# Designing an antibody Fv against Asr9503

The target is the Asr9503 protein from Nostocales: MTESTFKDTLAHTQFGANADKFGGWDTAMEAAEAVETGDIQSLRDIASNHPEATPLIERIVTVSSEHR

The starting Fv, with heavy chain (HC) and light chain (LC) each numbered sequentially: VH: QVQLQQPGTELVNPGASLKMSCKTSGYNLTRFVYHWVKQTPGQGLEWIGAIRGYSGKTSYSQKFKGKATLTTDTSSSTAYMQLSSLTSEDSAVYYCARESLKGLDYWGQGTSVTVSS VL: QIVLTQSPSSLAVSVGEKVTLSCKSSQSLLLFKELGSALAWYQQKSGRSPKLLLHWGSNRASGVPDRFTGSGSGTDFTLTISSVKAEDLAVYYCQQGFDYPLTFGGGTKLEIK

All structures and binding effects described here are computed, not measured.

## 1. LC Leu35Tyr/Tyr100Lys

LC Leu35 rests against target Glu58 and Val61, and LC Tyr100 against target Gln41. Their backbones hydrogen-bond to Glu58 and Gln41, respectively.

The mutant is less likely to bind, by the model, so the starting design remains the parent. Tyr35 trades Val61 for target Thr62, and Lys100 loses the backbone bond. Either change could be responsible.

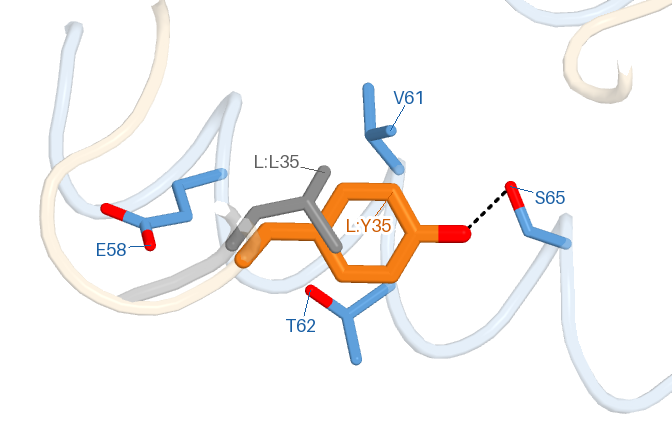
LC Leu35Tyr beside target Glu58, Val61, Thr62 and Ser65, with the old side chain gray, the new one orange and target residues blue. These views use one predicted model apiece and draw its polar contacts as dashes; some don't hold up in repeat predictions, and the text doesn't count them.

## 2. HC Tyr54Ser, LC Leu35Glu

HC Tyr54 has no lasting contact with the target, whereas LC Leu35 lies against target Glu58 and Val61.

The modelled interaction gets far weaker, and the pair is dropped. No reliable binding arrangement emerges. A carboxylate beside acidic Glu58 is a plausible cause, though the serine's share is unknown.

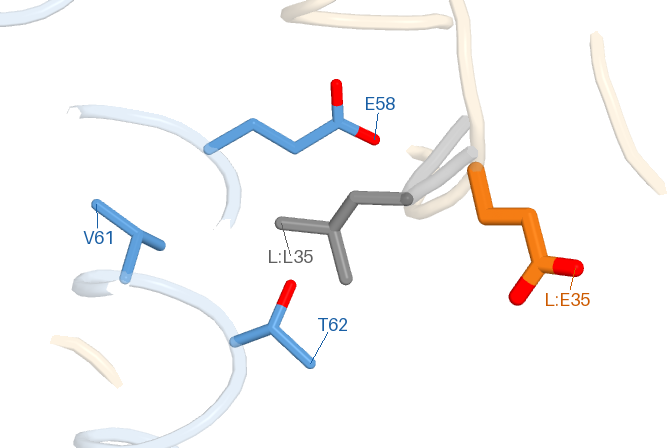
LC Leu35Glu with target Glu58, Val61 and Thr62.

## 3. HC Arg52Phe

HC Arg52, in CDR-H2, forms a salt bridge with Asp39 in a target loop.

By the model, this mutant is much less likely to bind, and the parent keeps arginine. The complex cannot be placed with confidence, probably because phenylalanine offers the aspartate neither a charge nor a hydrogen bond.

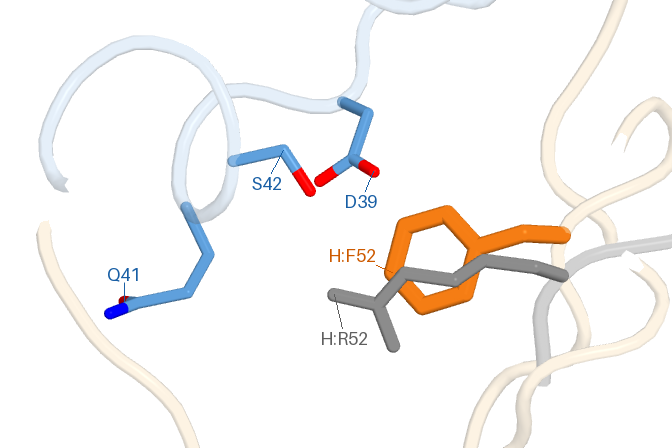
HC Arg52Phe with target Asp39, Gln41 and Ser42.

## 4. HC Lys102Arg, LC Asp99Tyr

HC Lys102 touches target Ser65 and hydrogen-bonds to its backbone. LC Asp99 makes a salt bridge with target Arg44 and a hydrogen bond to target Gln41.

Together the replacements weaken the modelled interaction, and neither is kept. Arg102 preserves the lysine's contacts, but Tyr99 merely leans on Arg44, making its lost polar bonds the likelier cause.

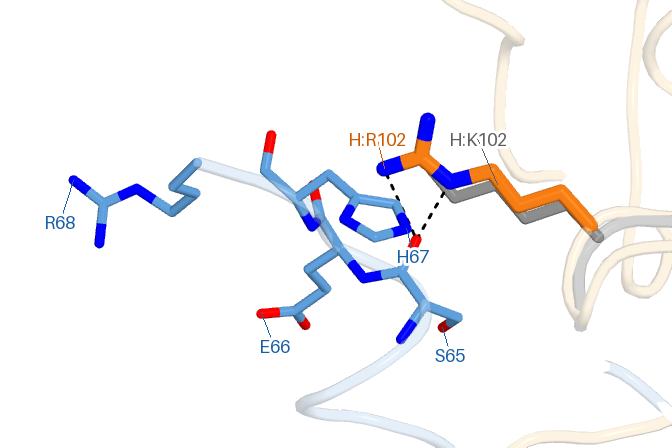
HC Lys102Arg near target Ser65, Glu66, His67 and Arg68.

## 5. HC Leu101Ile, LC Phe32Met

HC Leu101, in CDR-H3, nestles among target Val35, Gly38, Val61 and Ser64. LC Phe32, in CDR-L1, covers target Thr54, Ile57 and Glu58.

Binding becomes far less likely, by the model, and the parent stands. No dependable docking is found. Both replacements remain hydrophobic, which suggests that shape matters at one or both sites.

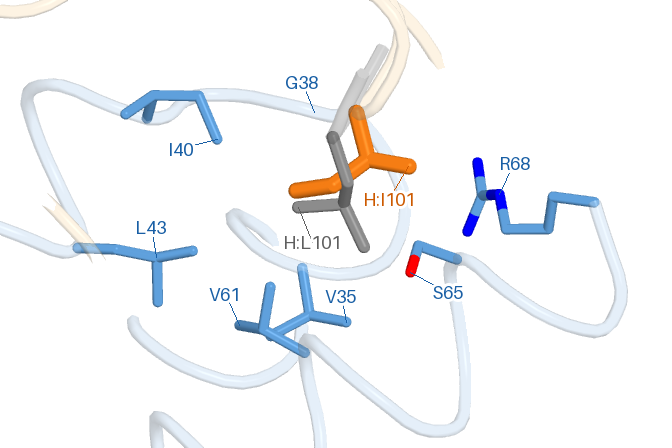
HC Leu101Ile among target Val35, Gly38, Ile40, Leu43, Val61, Ser65 and Arg68.

## 6. HC Val33Ile, LC Phe32Asn

HC Val33 sits against target Asp39, while LC Phe32 lies along the target helix at Thr54, Ile57 and Glu58.

The modelled interaction weakens sharply, so both are discarded. The model cannot settle on a complex. Small, polar asparagine may cover the helix poorly, or isoleucine may crowd Asp39.

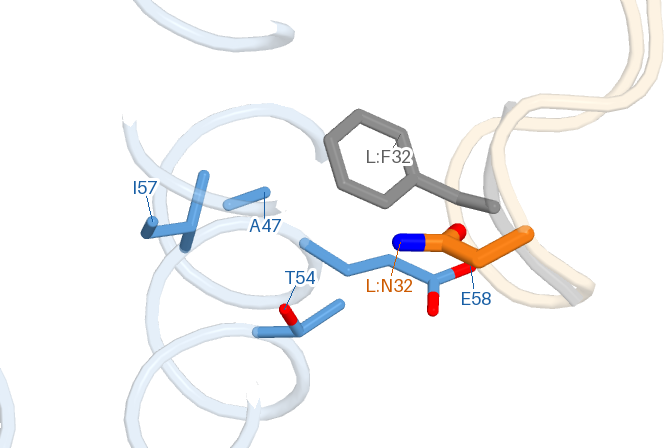
LC Phe32Asn, overlaid on the parent's pose, with target Ala47, Thr54, Ile57 and Glu58.

## 7. HC Glu99Asn/Leu101Phe

HC Glu99 touches target Gly38 and bonds to the backbone of target Ile40, but sits near the like charge of target Asp39. HC Leu101 occupies the patch around target Val35 and Val61.

This mutant is less likely to bind, by the model, and is set aside. Asn99 bonds to the Gly38 backbone. Phe101 reaches Ile40 and target Ser65 but leaves Val35, and HC Lys102 loses Ser65. The ring may displace its neighbor, masking any benefit of removing the charge.

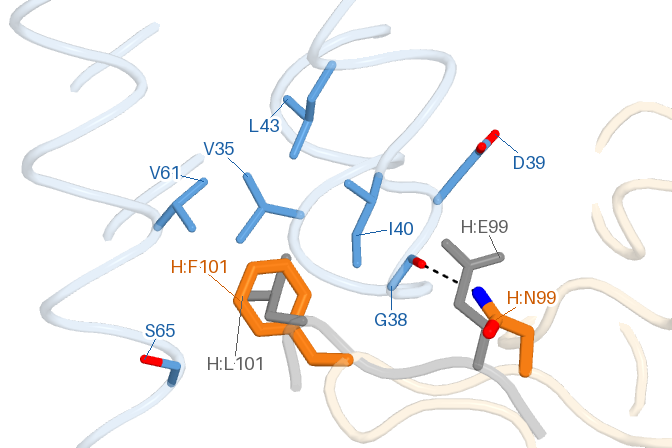
HC Glu99Asn/Leu101Phe with target Val35, Gly38, Asp39, Ile40, Val61 and Ser65.

## 8. HC Arg52Gln

HC Arg52 pairs its positive charge with target Asp39.

With glutamine the modelled interaction gets weaker, and arginine stays. Gln52 still hydrogen-bonds to Asp39. That may explain why it fares better than phenylalanine, yet a neutral donor apparently cannot replace the salt bridge.

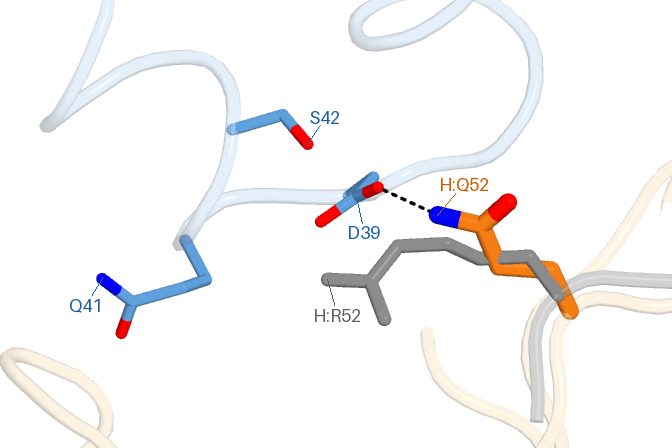
HC Arg52Gln beside target Asp39, Gln41 and Ser42.

## 9. LC Leu35Gly

LC Leu35 meets target Glu58 and Val61 with its side chain, and Glu58 with its backbone too.

The model rates the mutant less likely to bind, so leucine remains. Gly35 keeps only the backbone bond. LC Trp56 now touches Val61, but HC Glu99 and Lys102 lose hydrogen bonds, suggesting that leucine helps seat the wider interface.

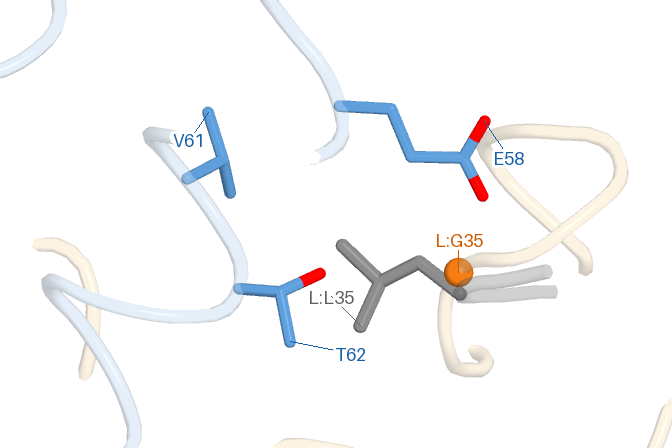
LC Leu35Gly with target Glu58, Val61 and Thr62.

## 10. LC Tyr100Leu

LC Tyr100, in CDR-L3, lies against target Gln41 and bonds to it through the backbone.

The modelled interaction is essentially unchanged, and the parent is retained. Leu100 still touches Gln41. Hydrogen bonds from LC positions 99 and 100 disappear, while LC Gly97 gains one and LC Leu102 moves into contact. Gln41 seems able to exchange partners at little cost.

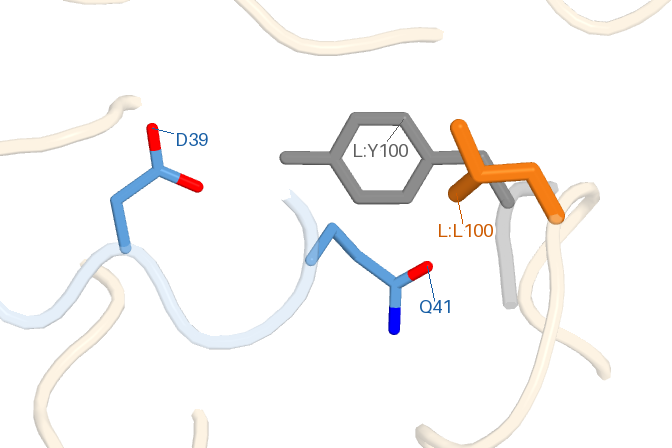
LC Tyr100Leu near target Asp39 and Gln41.

## 11. HC Tyr54Ser/Lys102Met

HC Tyr54 lacks a steady partner, and HC Lys102 hydrogen-bonds to the backbone of target Ser65.

Binding is less likely, by the model, and the pair is not adopted. Ser54 only grazes target Glu33 and Thr37. Met102 touches Ser65 but has no amine to bond with it, a plausible cost. Since a complex still forms with Ser54, suspicion in mutant 2 falls more on LC Glu35.

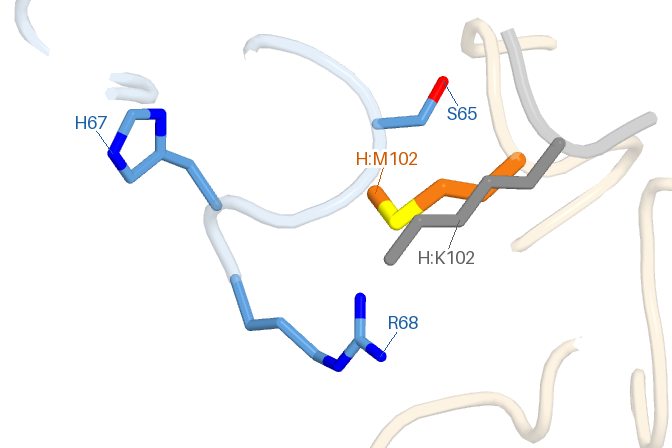
HC Lys102Met with target Ser65, His67 and Arg68.

## 12. HC Glu99Gln/Ser100Thr

HC Glu99 bonds to the backbone of target Ile40, close to negatively charged target Asp39. HC Ser100 just brushes target Gly38 and Ile40.

The modelled interaction gets stronger, and this mutant becomes the parent. Gln99 hydrogen-bonds to the Gly38 backbone and to target Gln41, while Thr100 remains marginal. Gln41 also gains a bond from LC Gly97 and loses one from LC Asp99. Relief of repulsion and the new bonds probably help, although neither replacement is tested alone.

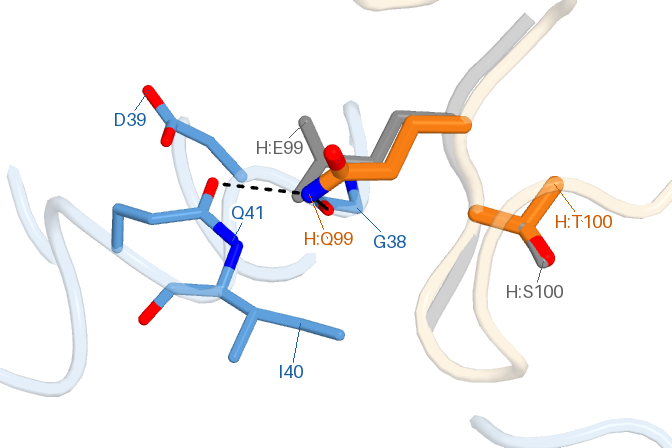
HC Glu99Gln/Ser100Thr with target Gly38, Asp39, Ile40 and Gln41.

## 13. HC Leu101Arg, LC Phe32Leu

HC Leu101 contacts target Val35, Gly38, Val61 and Ser64, and LC Phe32 spans target Thr54, Ile57 and Glu58.

By the model, the mutant is less likely to bind than the new parent, which stays. The binder shifts, with Arg101 forming a salt bridge to target Glu36 and bonds to the Val35 and Ser64 backbones. Leu32 retains only Glu58. The polar gains apparently fail to repay the lost hydrophobic contact.

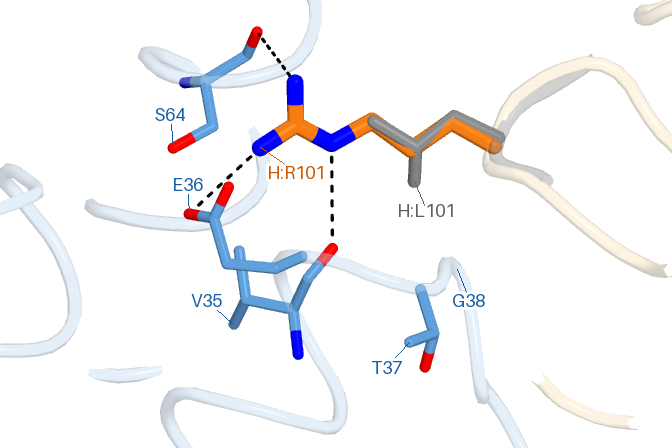
HC Leu101Arg, with the parent overlaid on the new pose, near target Val35, Glu36, Thr37, Gly38 and Ser64.

## 14. HC Leu101Asn

HC Leu101 presents a nonpolar surface to target Val35 and Val61, alongside Gly38 and Ser64.

Asparagine weakens the modelled interaction and is not carried forward. It hydrogen-bonds to target Ser65 but gives up the leucine's packing. This single replacement suggests that the site needs hydrophobic contact more than another polar bond.

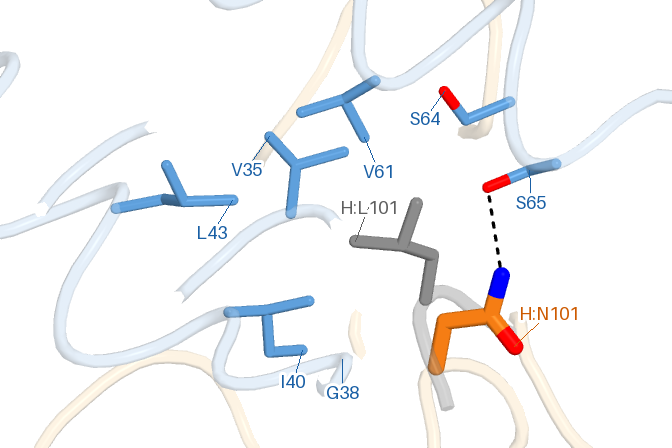
HC Leu101Asn among target Val35, Gly38, Ile40, Val61, Ser64 and Ser65.

## 15. LC Leu35Asp

LC Leu35 lies over target Val61 and next to the acidic target Glu58.

The mutant is much less likely to bind, by the model, and the parent is unchanged. Asp35 holds no stable contact, and HC Gln99 loses its bond to target Gln41. Glycine cost less against its own parent, so repulsion from Glu58 probably adds to the lost packing.

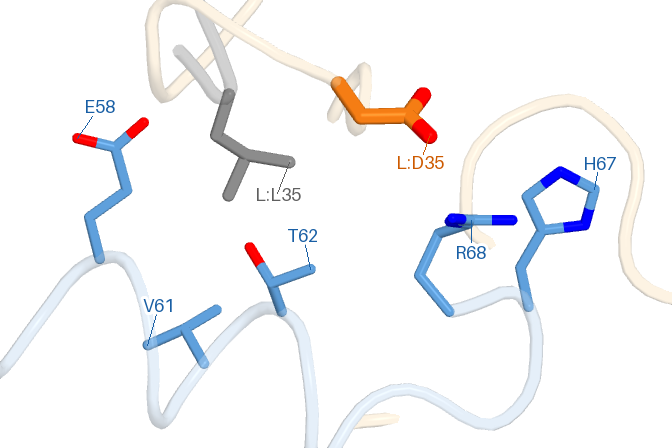
LC Leu35Asp with target Glu58, Val61, Thr62, His67 and Arg68.

## 16. HC Arg52Lys

HC Arg52 supplies the salt bridge to target Asp39.

Lysine makes binding more likely, by the model, and is kept. Lys52 maintains the bridge and adds a hydrogen bond to target Ser42. Its compact amine may fit between these partners better than arginine's broad guanidinium.

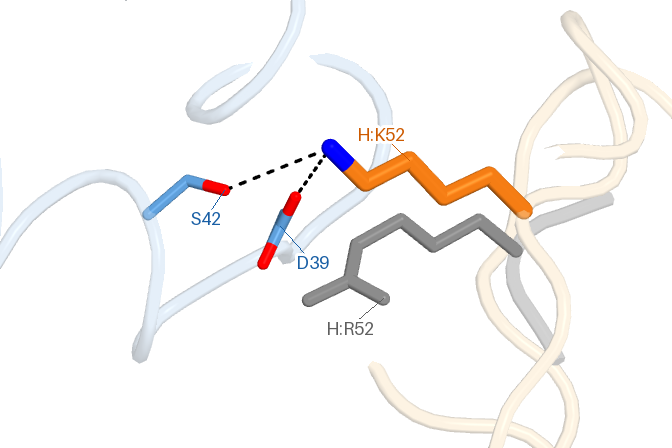
HC Arg52Lys with target Asp39 and Ser42.

## What the target wants

The best design carries HC Arg52Lys/Glu99Gln/Ser100Thr. By the model, it is far more likely to bind than the start, and its interface is confidently predicted.

Its sequence is: VH: QVQLQQPGTELVNPGASLKMSCKTSGYNLTRFVYHWVKQTPGQGLEWIGAIKGYSGKTSYSQKFKGKATLTTDTSSSTAYMQLSSLTSEDSAVYYCARQTLKGLDYWGQGTSVTVSS VL: QIVLTQSPSSLAVSVGEKVTLSCKSSQSLLLFKELGSALAWYQQKSGRSPKLLLHWGSNRASGVPDRFTGSGSGTDFTLTISSVKAEDLAVYYCQQGFDYPLTFGGGTKLEIK

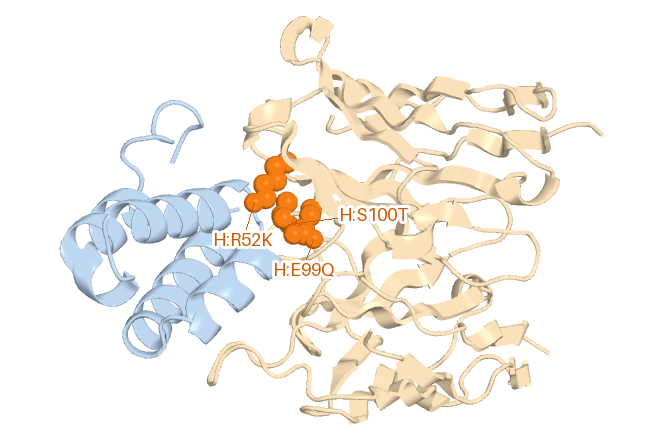
The final complex, with the target pale blue, the binder pale orange and side chains that differ from the start as orange spheres.

Around target Gly38 to Ser42, the predictions favor a positive charge at HC 52, preferably lysine, and neutral glutamine at HC 99, tested with threonine at HC 100. On the hydrophobic patch around target Val35 and Val61, they favor leucine at both HC 101 and LC 35.

Paired replacements give less certain support for keeping LC Phe32 over target Ile57, LC Asp99 opposite target Arg44, and a hydrogen-bond donor such as HC Lys102 beside target Ser65. LC 100 accepts either tyrosine or leucine.

The predictions argue against acidic side chains near target Glu58, uncharged residues at HC 52, and trading hydrophobic packing for polar bonds at HC 101.